The target is a type II toxin-antitoxin system MqsA family antitoxin from Gammaproteobacteria.

Target sequence: MTINKCPECSAKLVKDKKDFTYVYKGESVTLKKLPGLYCTGCDEVIYDSAISRLINDAANILNKKVNAKEINPEFIINVRKKLGLTQQEAADIFGGGVNAFSRYETGRAVPPVSVLKLLKILDKHPELLAELKEH

Starting minibinder: DAALALDQRTLQNLNPRQARSLVVRIVERILRRFGLSPREIERVVREILRRFDRLVDEEDENASGFQLVFLARQMAKEYVLAKQRRQQ

This is the structural model for those sequences.
């Protein structure tokens, strides 16, 4: 007979359906009654690839929703224009490639934390841009 | 349980390079505990990393470290379970 043993602790795996909660930056999403092989000896569970993809898709949706709330594309646009930079010039200075600031300013991507911190500093102290442009 | 908030927060602070390094260690541990040869471990790790790298490219900056590690662990656990079933 087929006996399914937990890869972590070797205890018996049983078919069951349990909720799975994914948490991201204080927000959460719960997928109800996910079928899987649940360990009777520890907290491990094995999902098939379809369920693993469902979990991944739900996590990605939550990540994008939460990240979009933290983005302020209008702030990024305003600072770039205040500094007198085109999107290409900003990408040359701050990195990310030719389309980076287009993506940041339309909300399709979140700038790296380092770029956001630099933009916040330059918003308050635009004269410091000259320091970033020195060789 | 994968629902522990503190563990998820720790993993979500990992950049993709850090997550990749952790994935290698976790997957190798799982496969070694099952008793796979070093050659088979290398092959399976390489395949999992190929899929990991593709996922990082497709998700751009939105994929979290927890999400990436979770998927890699599932692939390793599925491989071990499939191998167990073939041996029974």
């Amino acid at each position: 007979m087929t006996i399914n043993k937990c890869p972590e602790c070797s205890a018996k795996l049983v078919k069951d359906k349990k909720d799975f909660t994914y948490v991201y930056k204080g927000e959460s999403v719960t997928l109800k009654k996910l079928p899987g092989l649940y360990c009777t000896g520890c907290d491990e569970v094995i999902y098939d690839s379809a369920i693993s993809r469902l979990i991944n898709d739900a996590a990605n949706i939550l990540n994008k929703k939460v990240n979009a709330k933290e983005i302020n594309p209008e702030f990024i646009i305003n600072v770039r224009k205040k500094l007198g930079l085109t999107q290409q010039e900003a990408a040359d200075i701050f990195g990310g490639g030719v389309n980076a600031f287009s993506r940041y300013e339309t909300g399709r991507a979140v700038p790296p934390v380092s770029v956001l911190k630099l933009l916040k500093i330059l918003d308050k102290h635009p004269e410091l841009l000259a320091e970033l442009k020195e060789h | 349980d994968a629902a522990l908030a503190l563990d998820q927060r720790t993993l979500q602070n990992l950049n993709p390079r850090q997550a990749r390094s952790l994935v290698v260690r976790i997957v190798e541990r799982i496969l070694r505990r099952f008793g796979l040869s070093p050659r088979e471990i290398e092959r399976v790790v390489r395949e999992i990393l190929r899929r990991f790298d593709r996922l990082v490219d497709e998700e751009d900056e939105n994929a979290s470290g927890f999400q990436l590690v979770f998927l890699a662990r599932q692939m390793a656990k599925e491989y071990v379970l499939a191998k167990q079933r073939r041996q029974q």

None of these binders has been made or tested, so every structure and binding effect is a prediction.

Problem: With the starting minibinder as the template, what does R73K do in helix 4?

Solution: Predicted affinity is about the same, and the template stays. Lysine keeps the salt bridge that Arg73 makes with target Glu44, suggesting that either positive side chain serves here.

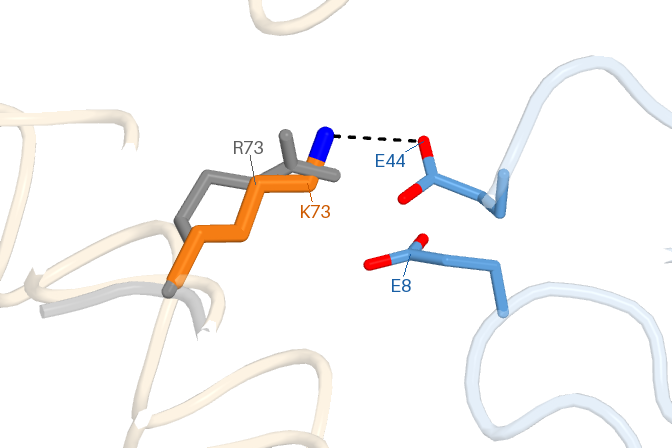
R73K with target Glu8 and Glu44, showing the old side chain in gray, the new one in orange and target residues in blue. Only one of the repeated predictions is pictured each time, with dashes for its possible hydrogen bonds; the text goes by what most predictions agree on, which may be fewer bonds.

Problem: How does A3K+V80A, in helices 1 and 4, fare?

Solution: The design is predicted to bind far more weakly. Binder position 3 has no lasting contact either way, while Ala80 loses valine's packing against target Pro7. Nearby contacts with target Asn4, Asp48 and Ser49 also disappear. The smaller side chain may loosen this stretch, but neither change is tested alone.

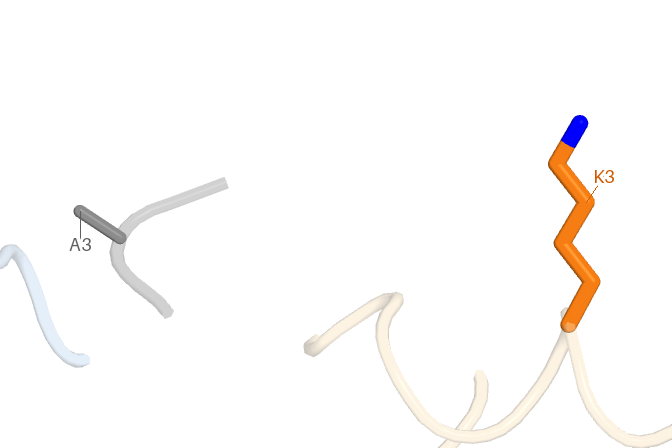
A3K, with the old binder laid onto the new pose and no target residue close enough to draw.

Problem: What happens with R73Q+Q84M, both in helix 4?

Solution: Predicted affinity is lower. Neutral Gln73 gives up the salt bridge to target Glu44. Met84 rests against target Ile3 but lacks glutamine's hydrogen bond to the backbone of target Lys5. Either polar loss could matter.

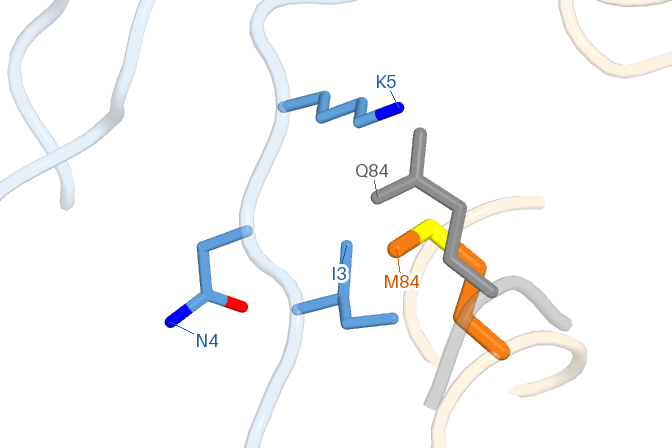
Q84M with target Ile3, Asn4 and Lys5.

Problem: What about I30R+Q88Y, in helix 2 and at the C-terminus?

Solution: This pair is expected to reduce affinity sharply. Arg30 gains a salt bridge to target Glu8, but Tyr88 loses glutamine's hold on target Thr2 and Ile3. Binder Leu71 also loses its packing, and Gln74 its bond to target Val45. The gains apparently cannot cover these losses.

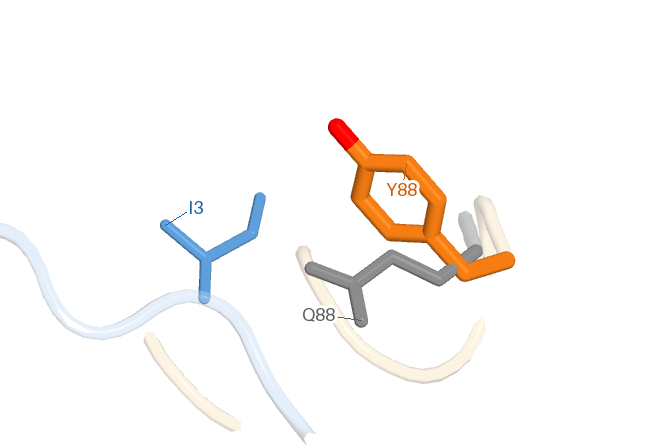
Q88Y with target Ile3, the old binder laid onto the new pose.

Problem: How does Q8N+E61Y, in helix 1 and the loop before helix 4, compare?

Solution: It is inferior by the score. Binder Gln8 hydrogen-bonds to the backbone of target Thr21 and Val23, whereas asparagine reaches only Val23, plausibly because it is shorter. Tyr61 finds no stable partner, and binder Gln88 loses part of its hold.

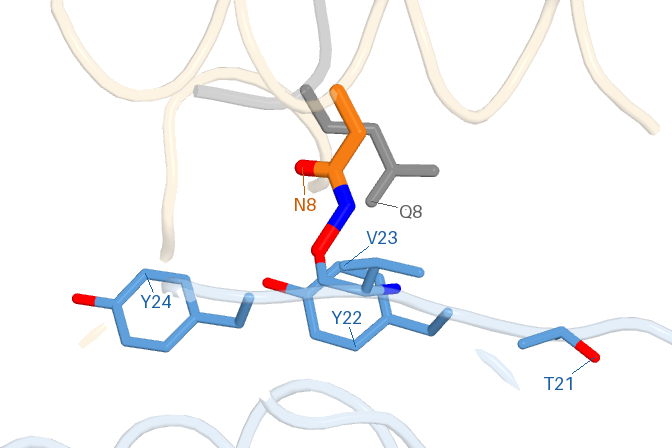
Q8N with target Thr21, Tyr22, Val23 and Tyr24.

Problem: What does F70T+Q74M do in helix 4?

Solution: Predicted affinity is far lower. In the template, Phe70 lies against target Tyr47 and Ile55, and Gln74 hydrogen-bonds to the backbone of target Val45 and Tyr47. The changes remove both an aromatic ring and an amide. The new binder cannot be placed reliably, so its contacts are unknown.

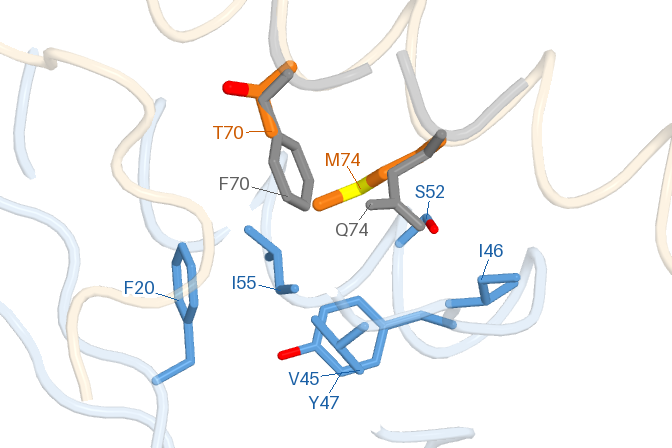
F70T+Q74M with target residues including Val45, Tyr47 and Ile55.

Problem: What follows from D60I, in the loop before helix 4?

Solution: The design is predicted to bind more weakly. Neither side chain engages the target consistently. Binder Gln88 loses its hydrogen bond to target Ile3, but nothing in the local contacts explains the result.

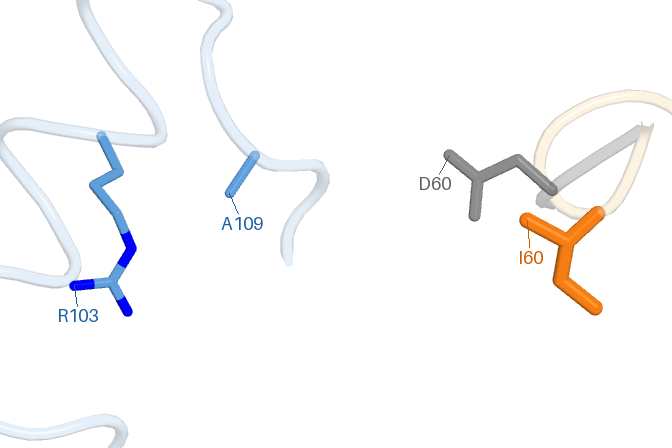
D60I with target Arg103 and Ala109.

Problem: How about R29L+E61L, in helix 2 and that same loop?

Solution: These changes are expected to reduce affinity. Leu29 cannot form arginine's salt bridge with target Glu8, while Leu61 picks up a contact with target Val113. The hydrophobic gain seems worth less than the charge pair, though the two are not separated.

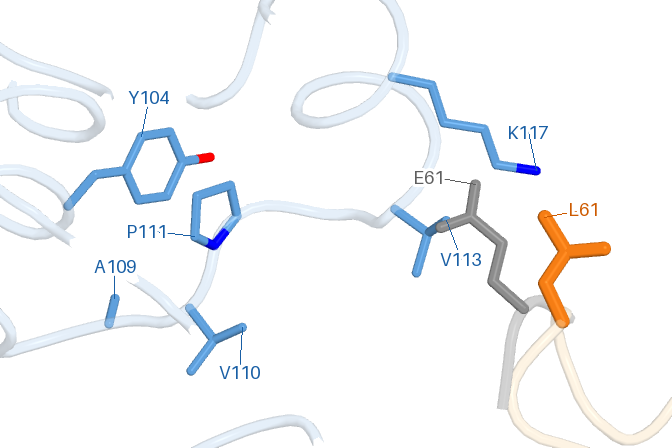
E61L with target residues including Tyr104, Pro111 and Val113.

Problem: What does Q74L do by itself?

Solution: Predicted affinity is much lower, and again the binder's placement is uncertain. Leucine is close to glutamine in size, but its side chain cannot hydrogen-bond to the backbone of target Val45 and Tyr47. Methionine also lacks the amide, so both designs fit a need for that group.

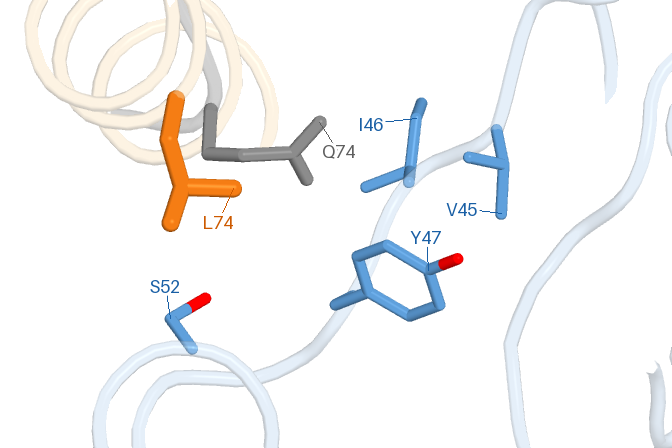
Q74L with target Val45, Ile46, Tyr47 and Ser52.

Problem: How does helix 1 respond to Q8Y+Q12E?

Solution: The design is inferior by the score. Tyr8 loses the backbone bonds to target Thr21 and Val23. Glu12 trades glutamine's contacts with target Tyr22, Val23 and Tyr24 for a bond to the backbone of Lys25. Amides, which both donate and accept hydrogen bonds, probably suit this strand better.

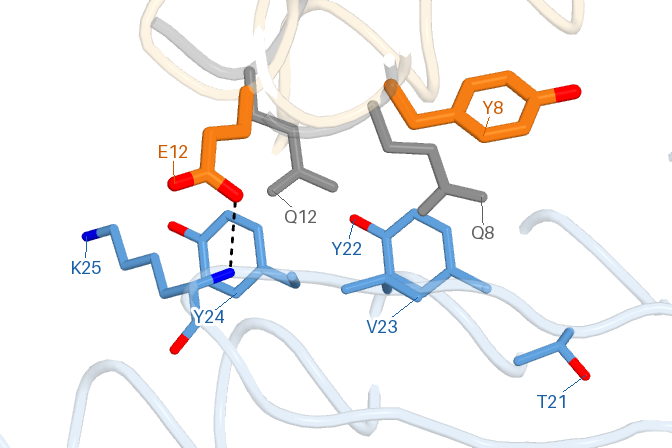
Q8Y+Q12E with target Thr21 through Lys25.

Problem: What comes of L6H+S64Y, in helix 1 and at the start of helix 4?

Solution: The design is predicted to bind more tightly and becomes the template. Neither new residue holds a steady contact in this model, and Ser64's contacts with target Tyr22 and Tyr24 vanish. Binder Gln12 gains packing against target Tyr22, binder Phe66 exchanges target Phe20 for Ala59, and binder Asn62 loses hydrogen bonds. These mixed shifts do not clearly explain the gain or credit either change.

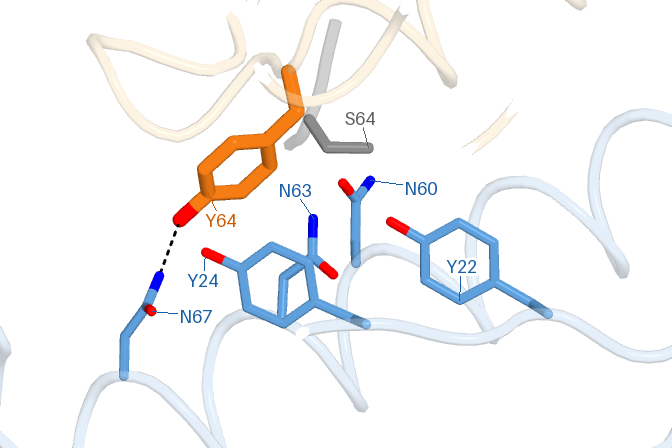
S64Y with target Tyr22, Tyr24, Asn60, Asn63 and Asn67.

Problem: On this template, what does the loop change E61R do?

Solution: It is expected to reduce affinity greatly. Neither glutamate nor arginine has a regular partner, although binder Gln12 stops packing against target Tyr22. Reversing the charge might disturb the loop, but the contacts leave so large a drop unexplained.

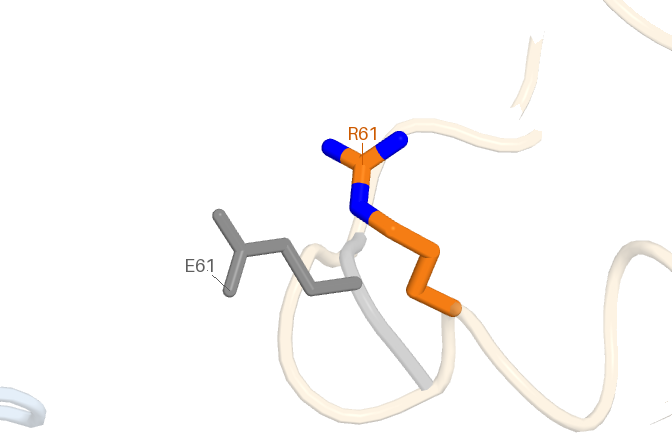
E61R, with the old binder laid onto the new pose and no target residue near enough to draw.

Problem: How does I30V+E78D, in helices 2 and 4, perform?

Solution: It is far inferior by the score. Val30, like isoleucine, only grazes target Pro7 and Glu8. Asp78 still brushes target Ile46 and Tyr47 but no longer reaches Asp48 and Ser49. Shorter reach may matter, though such faint contacts are a thin explanation.

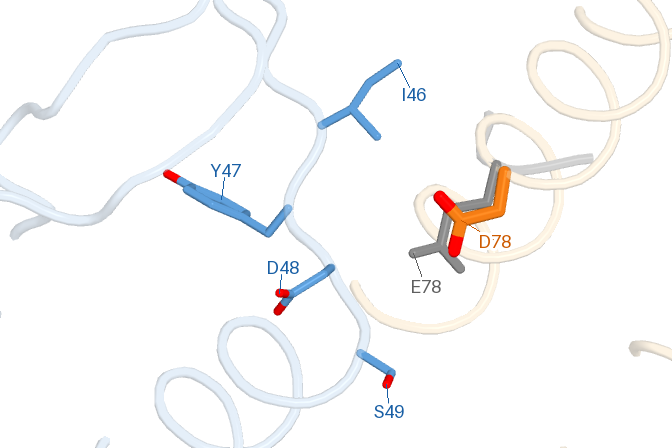
E78D with target Ile46, Tyr47, Asp48 and Ser49.

Problem: What is the effect of Q8F alone in helix 1?

Solution: The binder is predicted to bind much more weakly. Phe8 merely skims target Tyr22 and loses the backbone bonds to Thr21 and Val23. Binder Gln12 also lets go of target Tyr22 and Val23. Together with the asparagine and tyrosine designs, this suggests that position 8 needs both glutamine's amide and its length.

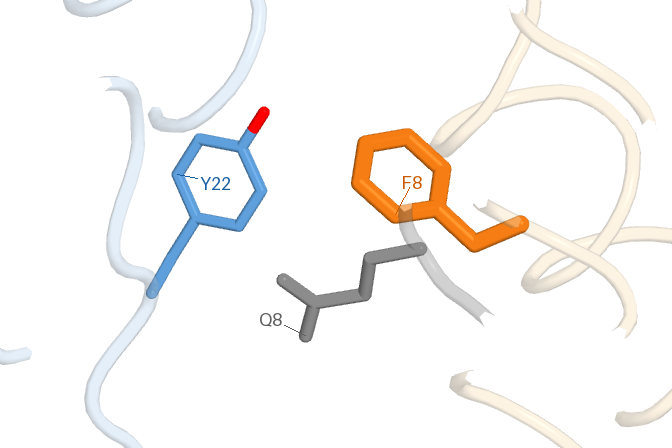
Q8F with target Tyr22, the old binder laid onto the new pose.

Problem: What happens when E78R reverses a charge in helix 4?

Solution: Predicted affinity is higher, and this design becomes the template. Where glutamate makes only glancing contact, Arg78 hydrogen-bonds to target Ser52 and the backbone of Tyr47, and lies along Asp48 and Ser49. Binder Gln74 adds packing against target Tyr47. A long, positive hydrogen-bond donor seems to suit this patch, consistent with the short, acidic Asp78 reaching less of it.

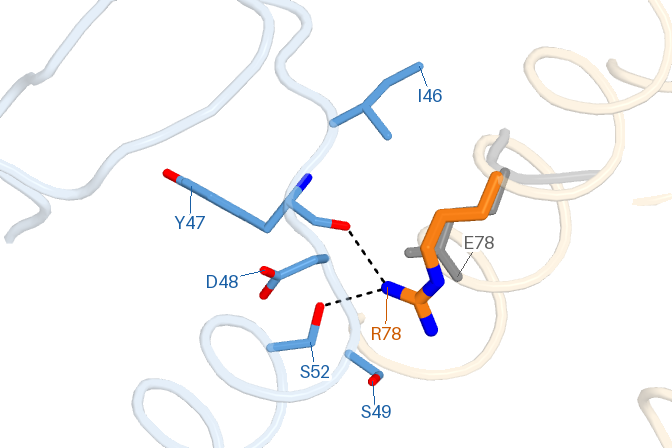
E78R with target Ile46 through Ser49 and Ser52.

Problem: What does K77M do next door?

Solution: Predicted affinity is essentially unchanged, so the template keeps Lys77. Methionine loses the salt bridge to target Glu44 and the backbone bond to Val45, yet packs against target Pro7, Glu44 and Ile46. Much of lysine's value here may lie in its long hydrocarbon stem.

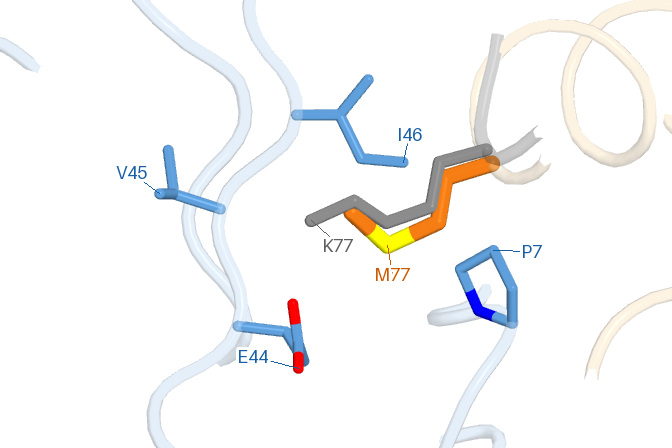
K77M with target Pro7, Glu44, Val45 and Ile46.

Problem: How does A2G+E59M, in helix 1 and the loop before helix 4, turn out?

Solution: The pair is expected to enhance affinity and is carried forward. Gly2 loses alanine's faint touch on target Glu8, and Met59 only brushes target Asn56, Asn60 and Lys64. Nearby, the backbone of binder Glu58 gains hydrogen bonds to target Asn60 and Lys64, and binder Asp60 bonds to target Asn67, while binder Tyr64 and Gln67 lose packing seen in the latest template. The loop may settle more favorably, but neither change can be credited alone.

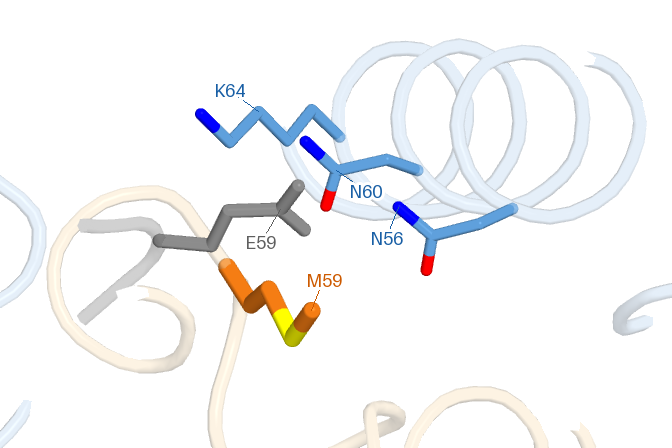
E59M with target Asn56, Asn60 and Lys64, the old binder laid onto the new pose.

The best design carries A2G+L6H+E59M+S64Y+E78R. It is predicted to bind far more tightly than the start, and its interface is modelled with confidence.

Final sequence: DGALAHDQRTLQNLNPRQARSLVVRIVERILRRFGLSPREIERVVREILRRFDRLVDEMDENAYGFQLVFLARQMAKRYVLAKQRRQQ

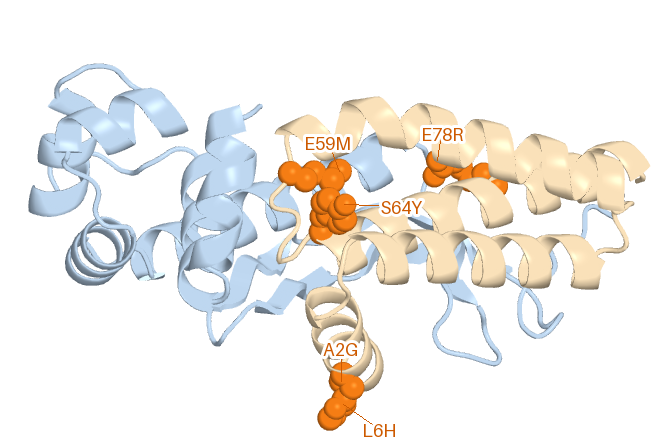
The final complex, with the target pale blue, the binder pale orange and side chains that differ from the start as orange spheres.

The predictions favor a binder that hydrogen-bonds to this target's exposed backbone. The clearest cases are binder Gln8, facing target Thr21 and Val23, and binder Gln74, facing target Val45 and Tyr47. Arginine at binder position 78 extends that network. Binder Gln12, Gln84 and Gln88 make similar bonds, though their evidence comes only from paired changes.

Helix 4 supplies the main hydrophobic packing through Phe66, Phe70, Leu71, Val80 and Leu81. The models also favor positive side chains at binder positions 29 and 73, opposite target Glu8 and Glu44, while position 77 accepts a long side chain with or without charge.

The predictions argue against replacing the backbone-binding glutamines with hydrophobic or aromatic residues and, less directly, against shrinking binder Phe70 or Val80. Binder Asp60 and Glu61 are also best kept: every design that replaces either has lower predicted affinity, even though neither holds a steady contact when replaced.